# Tuning an antibody Fv against a Streptomyces I36 peptidase inhibitor

The target is a *Streptomyces* protein of peptidase inhibitor family I36, or possibly one domain of it. Its binding site spans several strands and neighbouring loops, where aromatic side chains lie among charged and polar ones.

Target sequence: MAATGLVALSAGPAAADGCSGWRCEWTFYNNRIEVDNGPNQAGNQSWVWVYDGNADGSAIGAYIQWKSSLTYSDQIDDNGSGNSGKAVTHTEDVLRVKFCFYENGVRVDCEDGPWRYAS

Starting Fv: VH: EVQLVESGGGLVQPGGSLRLSCAASGFTFSDYEMNWVRQAPGKGLEWVGEIAIEAKFGTTHYAESVKGRFTISRDDSKNSLYLQMNSLKTEDTAVYYCARRAFGGGDYIGFDHGLDPWGQGTTVTVSS VL: DIVMTQTPLSLSVTPGQPASISCKSSQSLVLFNGENALNWVLQKPGQSPQRLIYEASKRASGVPDRFSGSGSGTDFTLKISRVEAEDVGVYYCMQGRAPATFGQGTKLEIK

Backbone model:
């Protein structure tokens, strides 16, 4: 799918749209991924929050590589636009993510840029 | 109007415990991250900790100076934020403010990471 | 942690004259939308902190237009075009990303 022709946000240092302390946050157009690799009170190691800000037919998700296992997972915001996003706890820390597009739960495309590293 | 009112401050001996409360009104409390900030006598502002919304599992984070001794909690049904302070030290003497993360209330693309509003503060004095 | 450094730490200003406070951050505060995550907070004597400026240059509700914020990246300035007696207090710059951090404060006095 071709991206819209919107002008990319002006280049700032990577730290401003990335990690600060325990919290990482990234945006891709009207979509957002947040990662917390810090300890939480429930004993889980991390959580990932995905927000799809668009009302179109394709869902936004995080394509995640895990820090310890180095395996991959998908986490999709299937709650639709105008919702509070979708957060899931995980037992591994996140190594890196990409914004990807999903149709019927299947990853069909991803952002072209480099991976977004959580650490 | 949006208001935050702290209570529970007082005089306590080193090693003691104290529980602060922050009562919120005028906004949907459950939609906002909350913070504690303190100010020692004659000093500047120092961040103490934060608590996320329940949709992000109420995750807490703390300044290194209080980690392991202080616990932040919230009760969204009572529009209340709490700070449990244990093993208090003289350097914990301060006015304690609760403060709301400015962005919230359904704004999930928000950029306003500041704190607004602030409460009026409650004074904690730790001395022998 | 992002270190916030204010200068000067103290100002004494004749009423009606301008005042200027500088804040530097140890890391860029530019957000993905091009805005800067820099806030100015005023604590008047005996009062709790109150927000003056957010996103480097936007005045909070009820803040007089004699207050203006500017700057980008790591260098920020708060200006008061004409200082009034009610402006006395301590001005803090802060950033609210994890963890939130504050400058040392600038005490403004009327001479």
């Amino acid at each position: 799918m071709a991206a819209t022709g919107l002008v990319a946000l002006s280049a700032g240092p990577a730290a401003a749209d990335g990690c600060s302390g325990w919290r990482c946050e990234w945006t891709f157009y009207n979509n957002r991924i947040e990662v917390d690799n810090g300890p939480n009170q429930a004993g889980n190691q991390s959580w990932v929050w995905v927000y799809d800000g668009n009302a179109d037919g394709s869902a936004i998700g995080a394509y995640i590589q895990w820090k310890s296992s180095l395996t991959y997972s998908d986490q999709i915001d299937d709650n639709g636009s105008g919702n509070s996003g979708k957060a899931v706890t995980h037992t591994e820390d996140v190594l890196r993510v990409k914004f990807c597009f999903y149709e019927n739960g299947v990853r069909v495309d991803c952002e072209d840029g480099p991976w977004r590293y959580a650490s | 109007e949006v208001q935050l009112v702290e209570s529970g401050g007082g005089l306590v001996q080193p090693g003691g415990s104290l529980r602060l409360s922050c009562a919120a009104s005028g906004f949907t409390f459950s939609d906002y991250e909350m913070n504690w900030v303190r100010q020692a006598p004659g000093k500047g502002l120092e961040w103490v900790g934060e608590i996320a919304i329940e949709a992000k599992f109420g995750t807490t984070h703390y300044a290194e100076s209080v980690k392991g001794r202080f616990t932040i909690s919230r009760d969204d049904s009572k529009n209340s934020l709490y700070l449990q302070m244990n093993s208090l030290k003289t350097e914990d003497t301060a006015v304690y403010y609760c403060a709301r993360r400015a962005f919230g209330g359904g704004d999930y693309i928000g950029f306003d990471h500041g704190l607004d509003p602030w409460g009026q503060g409650t004074t904690v004095t730790v001395s022998s | 942690d992002i270190v916030m450094t204010q200068t000067p730490l103290s100002l004494s200003v004749t009423p009606g004259q301008p005042a200027s406070i500088s804040c530097k951050s140890s890391q860029s505060l530019v957000l993905f939308n091009g805005e800067n995550a820099l806030n100015w907070v005023l604590q008047k004597p005996g009062q709790s902190p109150q927000r003056l400026i957010y996103e480097a240059s936007k005045r909070a509700s009820g803040v007089p237009d004699r207050f203006s914020g500017s700057g980008s990246g790591t260098d920020f300035t708060l200006k008061i075009s004409r200082v009034e007696a009610e402006d006395v207090g301590v001005y803090y710059c802060m950033q609210g990303r994890a963890p939130a951090t504050f400058g040392q404060g600038t005490k403004l006095e009327i001479k």

Binder residues carry H: for the heavy chain or L: for the light chain, and target residues have no prefix. Numbering is sequential along each chain and follows no antibody scheme. All structures, and all verdicts on whether a mutation helps, harms or makes no difference, are computed rather than measured. Each step mutates the best design so far, called the incumbent, and is compared with it.

## Step 1: H:F57G

H:F57, in CDR-H2, rests against W47, A87, V88 and T89 on the target's strands. With glycine in its place, the design ranks far lower, and the start remains the incumbent. No reliable bound structure emerges. Removing the ring probably leaves a broad, largely nonpolar patch uncovered, and glycine may also loosen the loop.

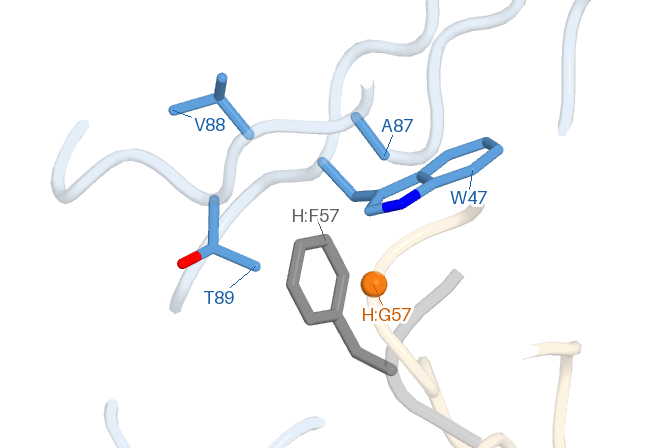
H:F57G beside target W47, A87, V88 and T89, with the old side chain in gray, the new one in orange and target residues in blue. Dashes in these pictures mark polar contacts in a single prediction; some don't hold up in repeat predictions, and the text doesn't count them.

## Step 2: L:Q27Y

L:Q27, a CDR-L1 residue with no lasting target contact, becomes tyrosine. Predicted binding is greatly reduced, so the glutamine stays. The variant cannot be placed on the target with confidence, and the known contacts do not explain the loss.

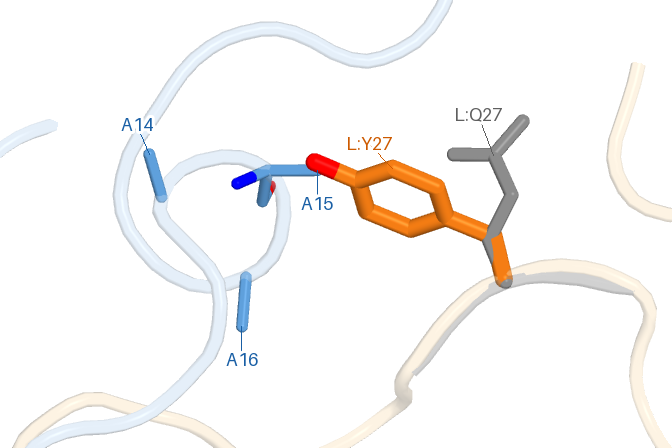
L:Q27Y overlaid on the incumbent's pose, near target A14, A15 and A16.

## Step 3: H:I109T and L:P99K

H:I109 in CDR-H3 leans on Y51, while L:P99 in CDR-L3 lies against W22. The double mutant ranks far lower and is dropped. Its binding geometry is uncertain. Both mutations put a more polar side chain beside an aromatic ring, and losing proline may also relax CDR-L3. Either or both could be responsible.

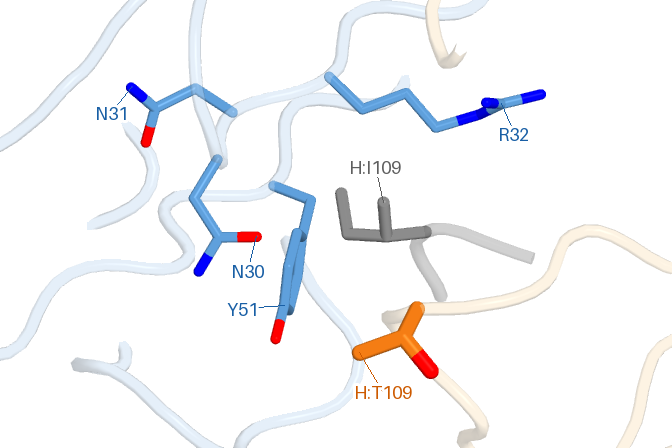
H:I109T overlaid on the incumbent's pose, with target N30, N31, R32 and Y51.

## Step 4: L:L29Y

Tyrosine replaces L:L29, which lies in CDR-L1 and does not consistently touch the target. This variant ranks far lower, leaving the incumbent in place. No trustworthy complex is predicted, and the contacts offer no explanation. A leucine here often anchors the loop within the antibody, so a larger ring might distort CDR-L1.

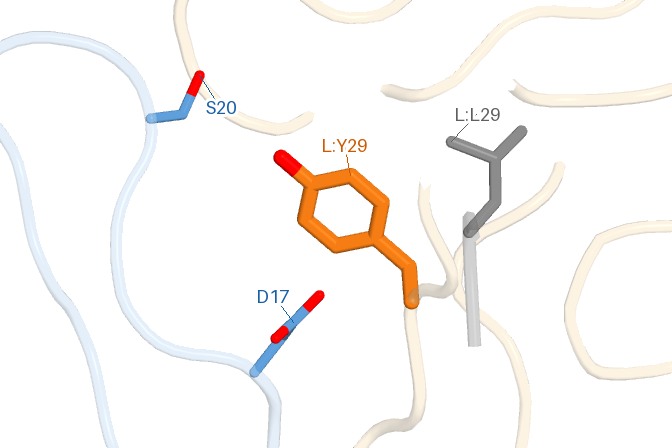
L:L29Y with target D17 and S20.

## Step 5: L:F32K

Further along CDR-L1, the ring of L:F32 sits against D17 and T27. Changing it to lysine sharply reduces predicted binding, and the mutation is discarded. There is no dependable model of the new contacts. Although lysine could in principle pair with D17, its long, positive side chain may fit poorly in a region that also holds the target's R32.

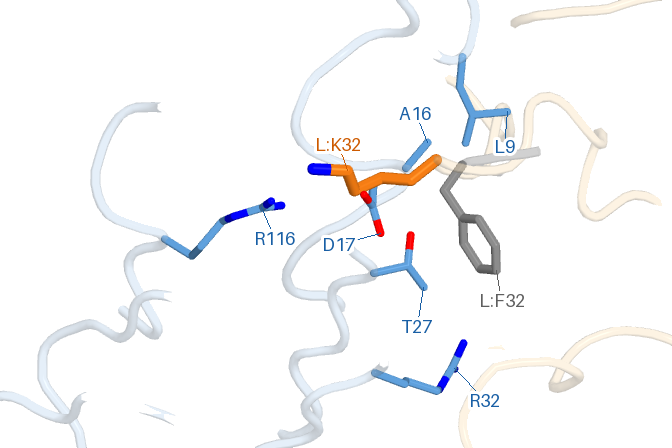
L:F32K overlaid on the incumbent's pose, among target residues including D17, T27, R32 and R116.

## Step 6: H:T59L

H:T59, in CDR-H2, forms a hydrogen bond with the target's W47. The leucine variant ranks far lower, so threonine is retained. How the variant would bind is unresolved. Leucine has no hydroxyl and takes more room, so lost hydrogen bonding and crowding are both plausible causes.

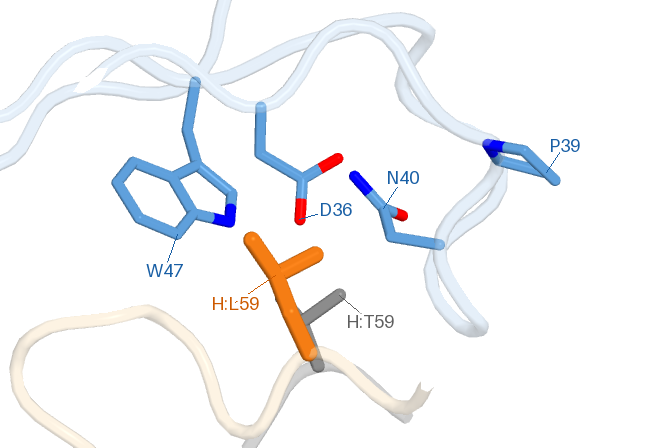
H:T59L overlaid on the incumbent's pose, with target D36, P39, N40 and W47.

## Step 7: L:F32S

Serine replaces the L:F32 ring that lies against D17 and T27. Predicted binding is improved, and this design becomes the incumbent.

L:S32 hydrogen-bonds to both D17 and T27, and its backbone makes a further bond to D17. Over in CDR-H3, H:I109 gains contact with N30. A small hydroxyl-bearing residue seems to suit this polar patch better than a bulky ring or the long, charged lysine of step 5.

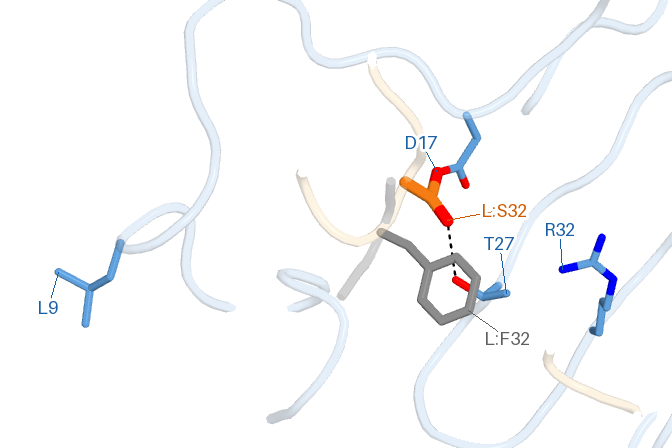
L:F32S with target L9, D17, T27 and R32.

## Step 8: H:E50Q and H:G110S

H:E50, in CDR-H2, lies against W22, hydrogen-bonds to it and forms a salt bridge with R23. H:G110, in CDR-H3, bonds to R32 through its backbone. Together the mutations rank higher, and both are carried forward.

H:Q50 still touches W22 but gives up the hydrogen bond and the salt bridge. H:S110 keeps the backbone bond to R32, and the backbone of H:Y108 now bonds to R32 as well. Serine, being less flexible than glycine, may steady the loop in a useful shape. Neither mutation is tested alone, however, so the gain belongs to the pair.

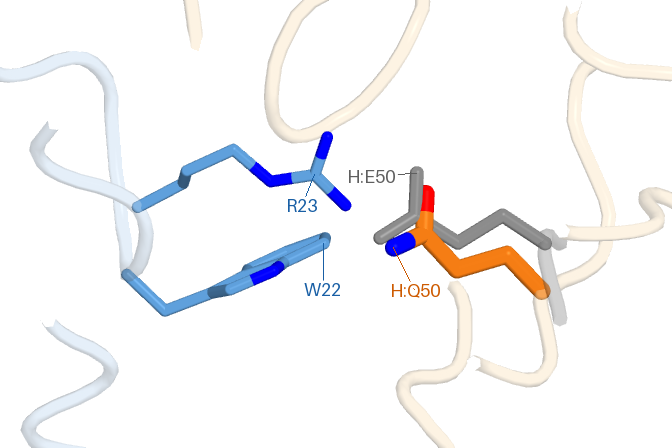
H:E50Q with target W22 and R23.

## Step 9: H:K56Q

H:K56, in CDR-H2, forms a salt bridge with E34 and lies along the target's W47 and W49. With glutamine here, predicted binding is much reduced, and the incumbent stands. No convincing bound arrangement is found. Lysine probably serves twice, offering its charged tip to the acid and its hydrocarbon stem to the rings. Glutamine is both neutral and shorter.

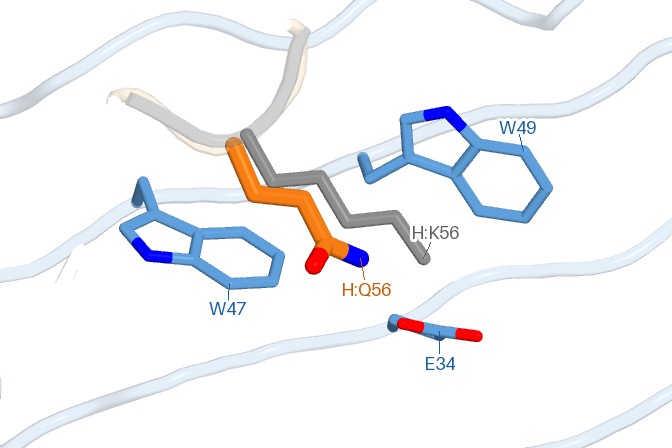
H:K56Q overlaid on the incumbent's pose, with target E34, W47 and W49.

## Step 10: H:S110E

H:S110, whose backbone bonds to R32, becomes glutamate. The design ranks lower, and serine stays.

H:E110 makes no persistent contact with the target, and the losses spread. The H:Y108 backbone lets go of R32, H:F111 leaves E25, and L:S32 loses the bond it makes to the E25 backbone in the incumbent. Glutamate looks like a natural partner for arginine, but this position engages R32 through its main chain. Glycine and serine both allow that, whereas a larger, charged residue may displace the loop.

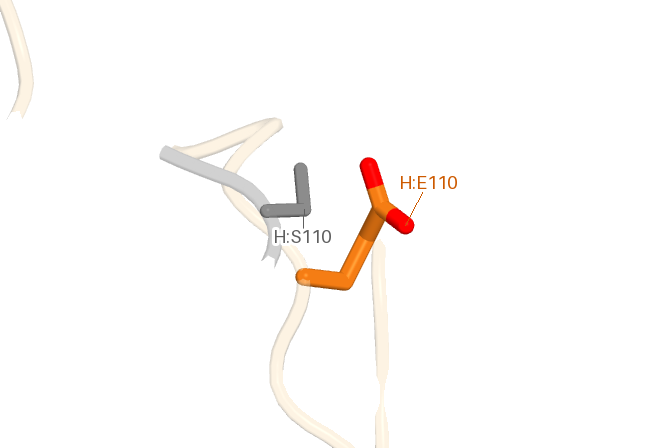
H:S110E, with no target residue near enough to be drawn.

## Step 11: H:T59Y and L:R97F

H:T59 hydrogen-bonds to the target's W47. L:R97, in CDR-L3, bonds to the G18 backbone, touches C19 and S20, and forms a salt bridge with E25. Making both aromatic greatly reduces predicted binding, and neither mutation is kept.

The complex is too uncertain to show new contacts. Phenylalanine cannot reproduce arginine's polar bonds, and tyrosine may be too large at H:59, as leucine may be. Their separate effects are unknown.

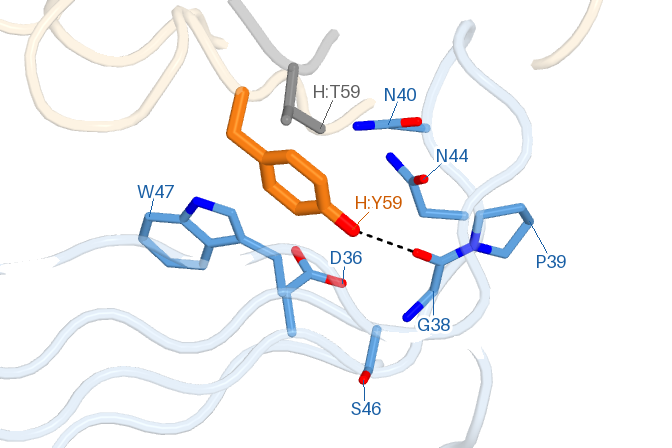
H:T59Y among target residues including D36, P39, N40 and W47.

## Step 12: H:I109Q

In the incumbent, H:I109 rests on N30 and Y51. Glutamine leaves predicted binding essentially unchanged, so the incumbent keeps isoleucine.

H:Q109 still touches N30 and adds a hydrogen bond to its backbone, but loses contact with Y51. The polar gain may roughly offset the nonpolar loss. This tolerance hints that L:P99K contributes to the drop in step 3, although threonine and glutamine need not behave alike.

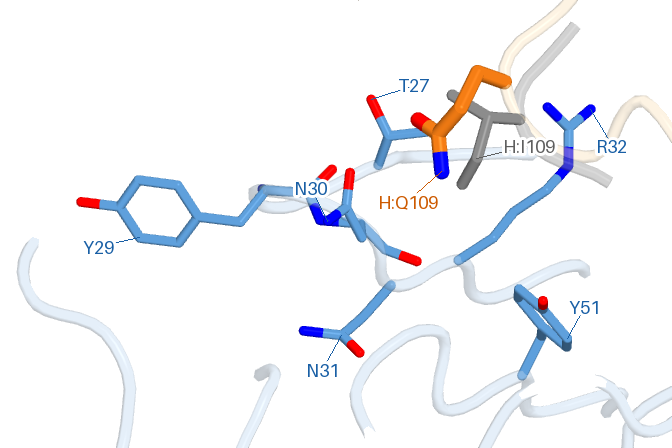
H:I109Q with target T27, Y29, N30, N31, R32 and Y51.

## Step 13: H:A52N

H:A52, in CDR-H2, has no regular contact with the target. The asparagine variant ranks higher and takes over as the incumbent.

H:N52 only grazes the target's W47, and the clearer changes occur elsewhere. H:H113 now lies against R23, while L:R97 exchanges its G18 bond and E25 salt bridge for bonds to the backbones of D17 and C19. The direct contact hardly explains the gain, which may come from a small resettling of the interface.

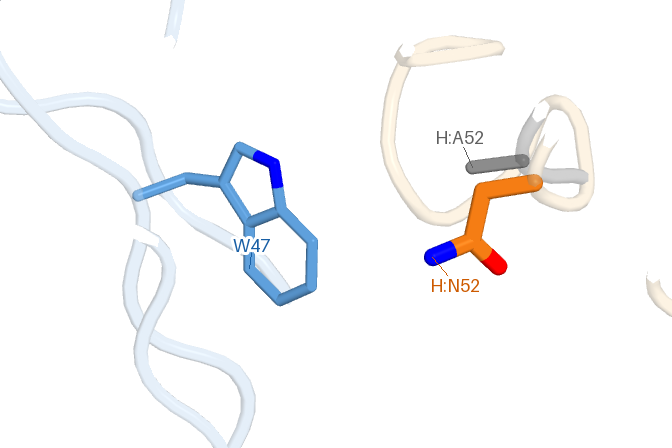
H:A52N with target W47.

## Step 14: H:E33Y and L:S32R

H:E33, in CDR-H1, forms a salt bridge with R23, and L:S32 bonds to the E25 backbone. The double mutant ranks far lower and is set aside. Its placement on the target is unreliable. Tyrosine removes the charge that pairs with R23, while arginine puts a long, positive side chain where lysine fares poorly in step 5. Either could account for the loss.

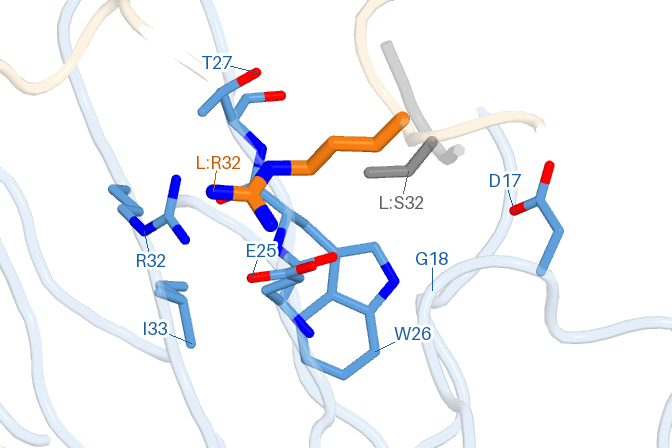
L:S32R overlaid on the incumbent's pose, among target residues including D17, E25, T27 and R32.

## The resulting design

The best design overall is the incumbent from step 13, carrying H:E50Q, H:A52N, H:G110S and L:F32S. It ranks far higher than the start, and its interface is predicted with confidence.

Final Fv: VH: EVQLVESGGGLVQPGGSLRLSCAASGFTFSDYEMNWVRQAPGKGLEWVGQINIEAKFGTTHYAESVKGRFTISRDDSKNSLYLQMNSLKTEDTAVYYCARRAFGGGDYISFDHGLDPWGQGTTVTVSS VL: DIVMTQTPLSLSVTPGQPASISCKSSQSLVLSNGENALNWVLQKPGQSPQRLIYEASKRASGVPDRFSGSGSGTDFTLKISRVEAEDVGVYYCMQGRAPATFGQGTKLEIK

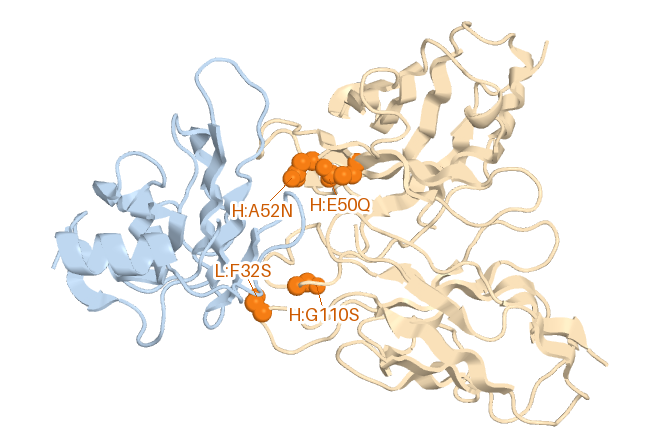
The whole final complex, with the target in pale blue, the binder in pale orange and side chains that differ from the start as orange spheres.

## What this target wants from a binder

The clearest predicted preferences lie in CDR-H2, around the target's W47: an aromatic ring at H:57, a lysine at H:56 that reaches E34, and a small hydrogen-bonding residue at H:59. Asparagine is favored over alanine at H:52, despite little direct contact.

In the model, W22 is enclosed by H:W47, H:Q50, H:H61, L:A98 and L:P99. Nearby, H:E33 pairs with R23, and L:R97 bonds to the target's backbone. The predictions favor keeping H:E33, L:R97 and L:P99, though each is mutated only as part of a pair.

CDR-H3 covers W49 and Y51 with H:Y108, and meets E25 with H:F111 and H:H113. Isoleucine or glutamine serves at H:109. A small, uncharged residue at H:110 preserves backbone bonding to R32, with serine favored in combination with H:Q50. At L:32, the preference is for small, polar serine.

The predictions disfavor stripping the ring from H:57 or the charge from H:56, adding bulk at H:59, and placing glutamate at H:110 or a long, positive side chain at L:32. They also disfavor tyrosine at L:27 and L:29, so a position without steady target contact is not necessarily free to change.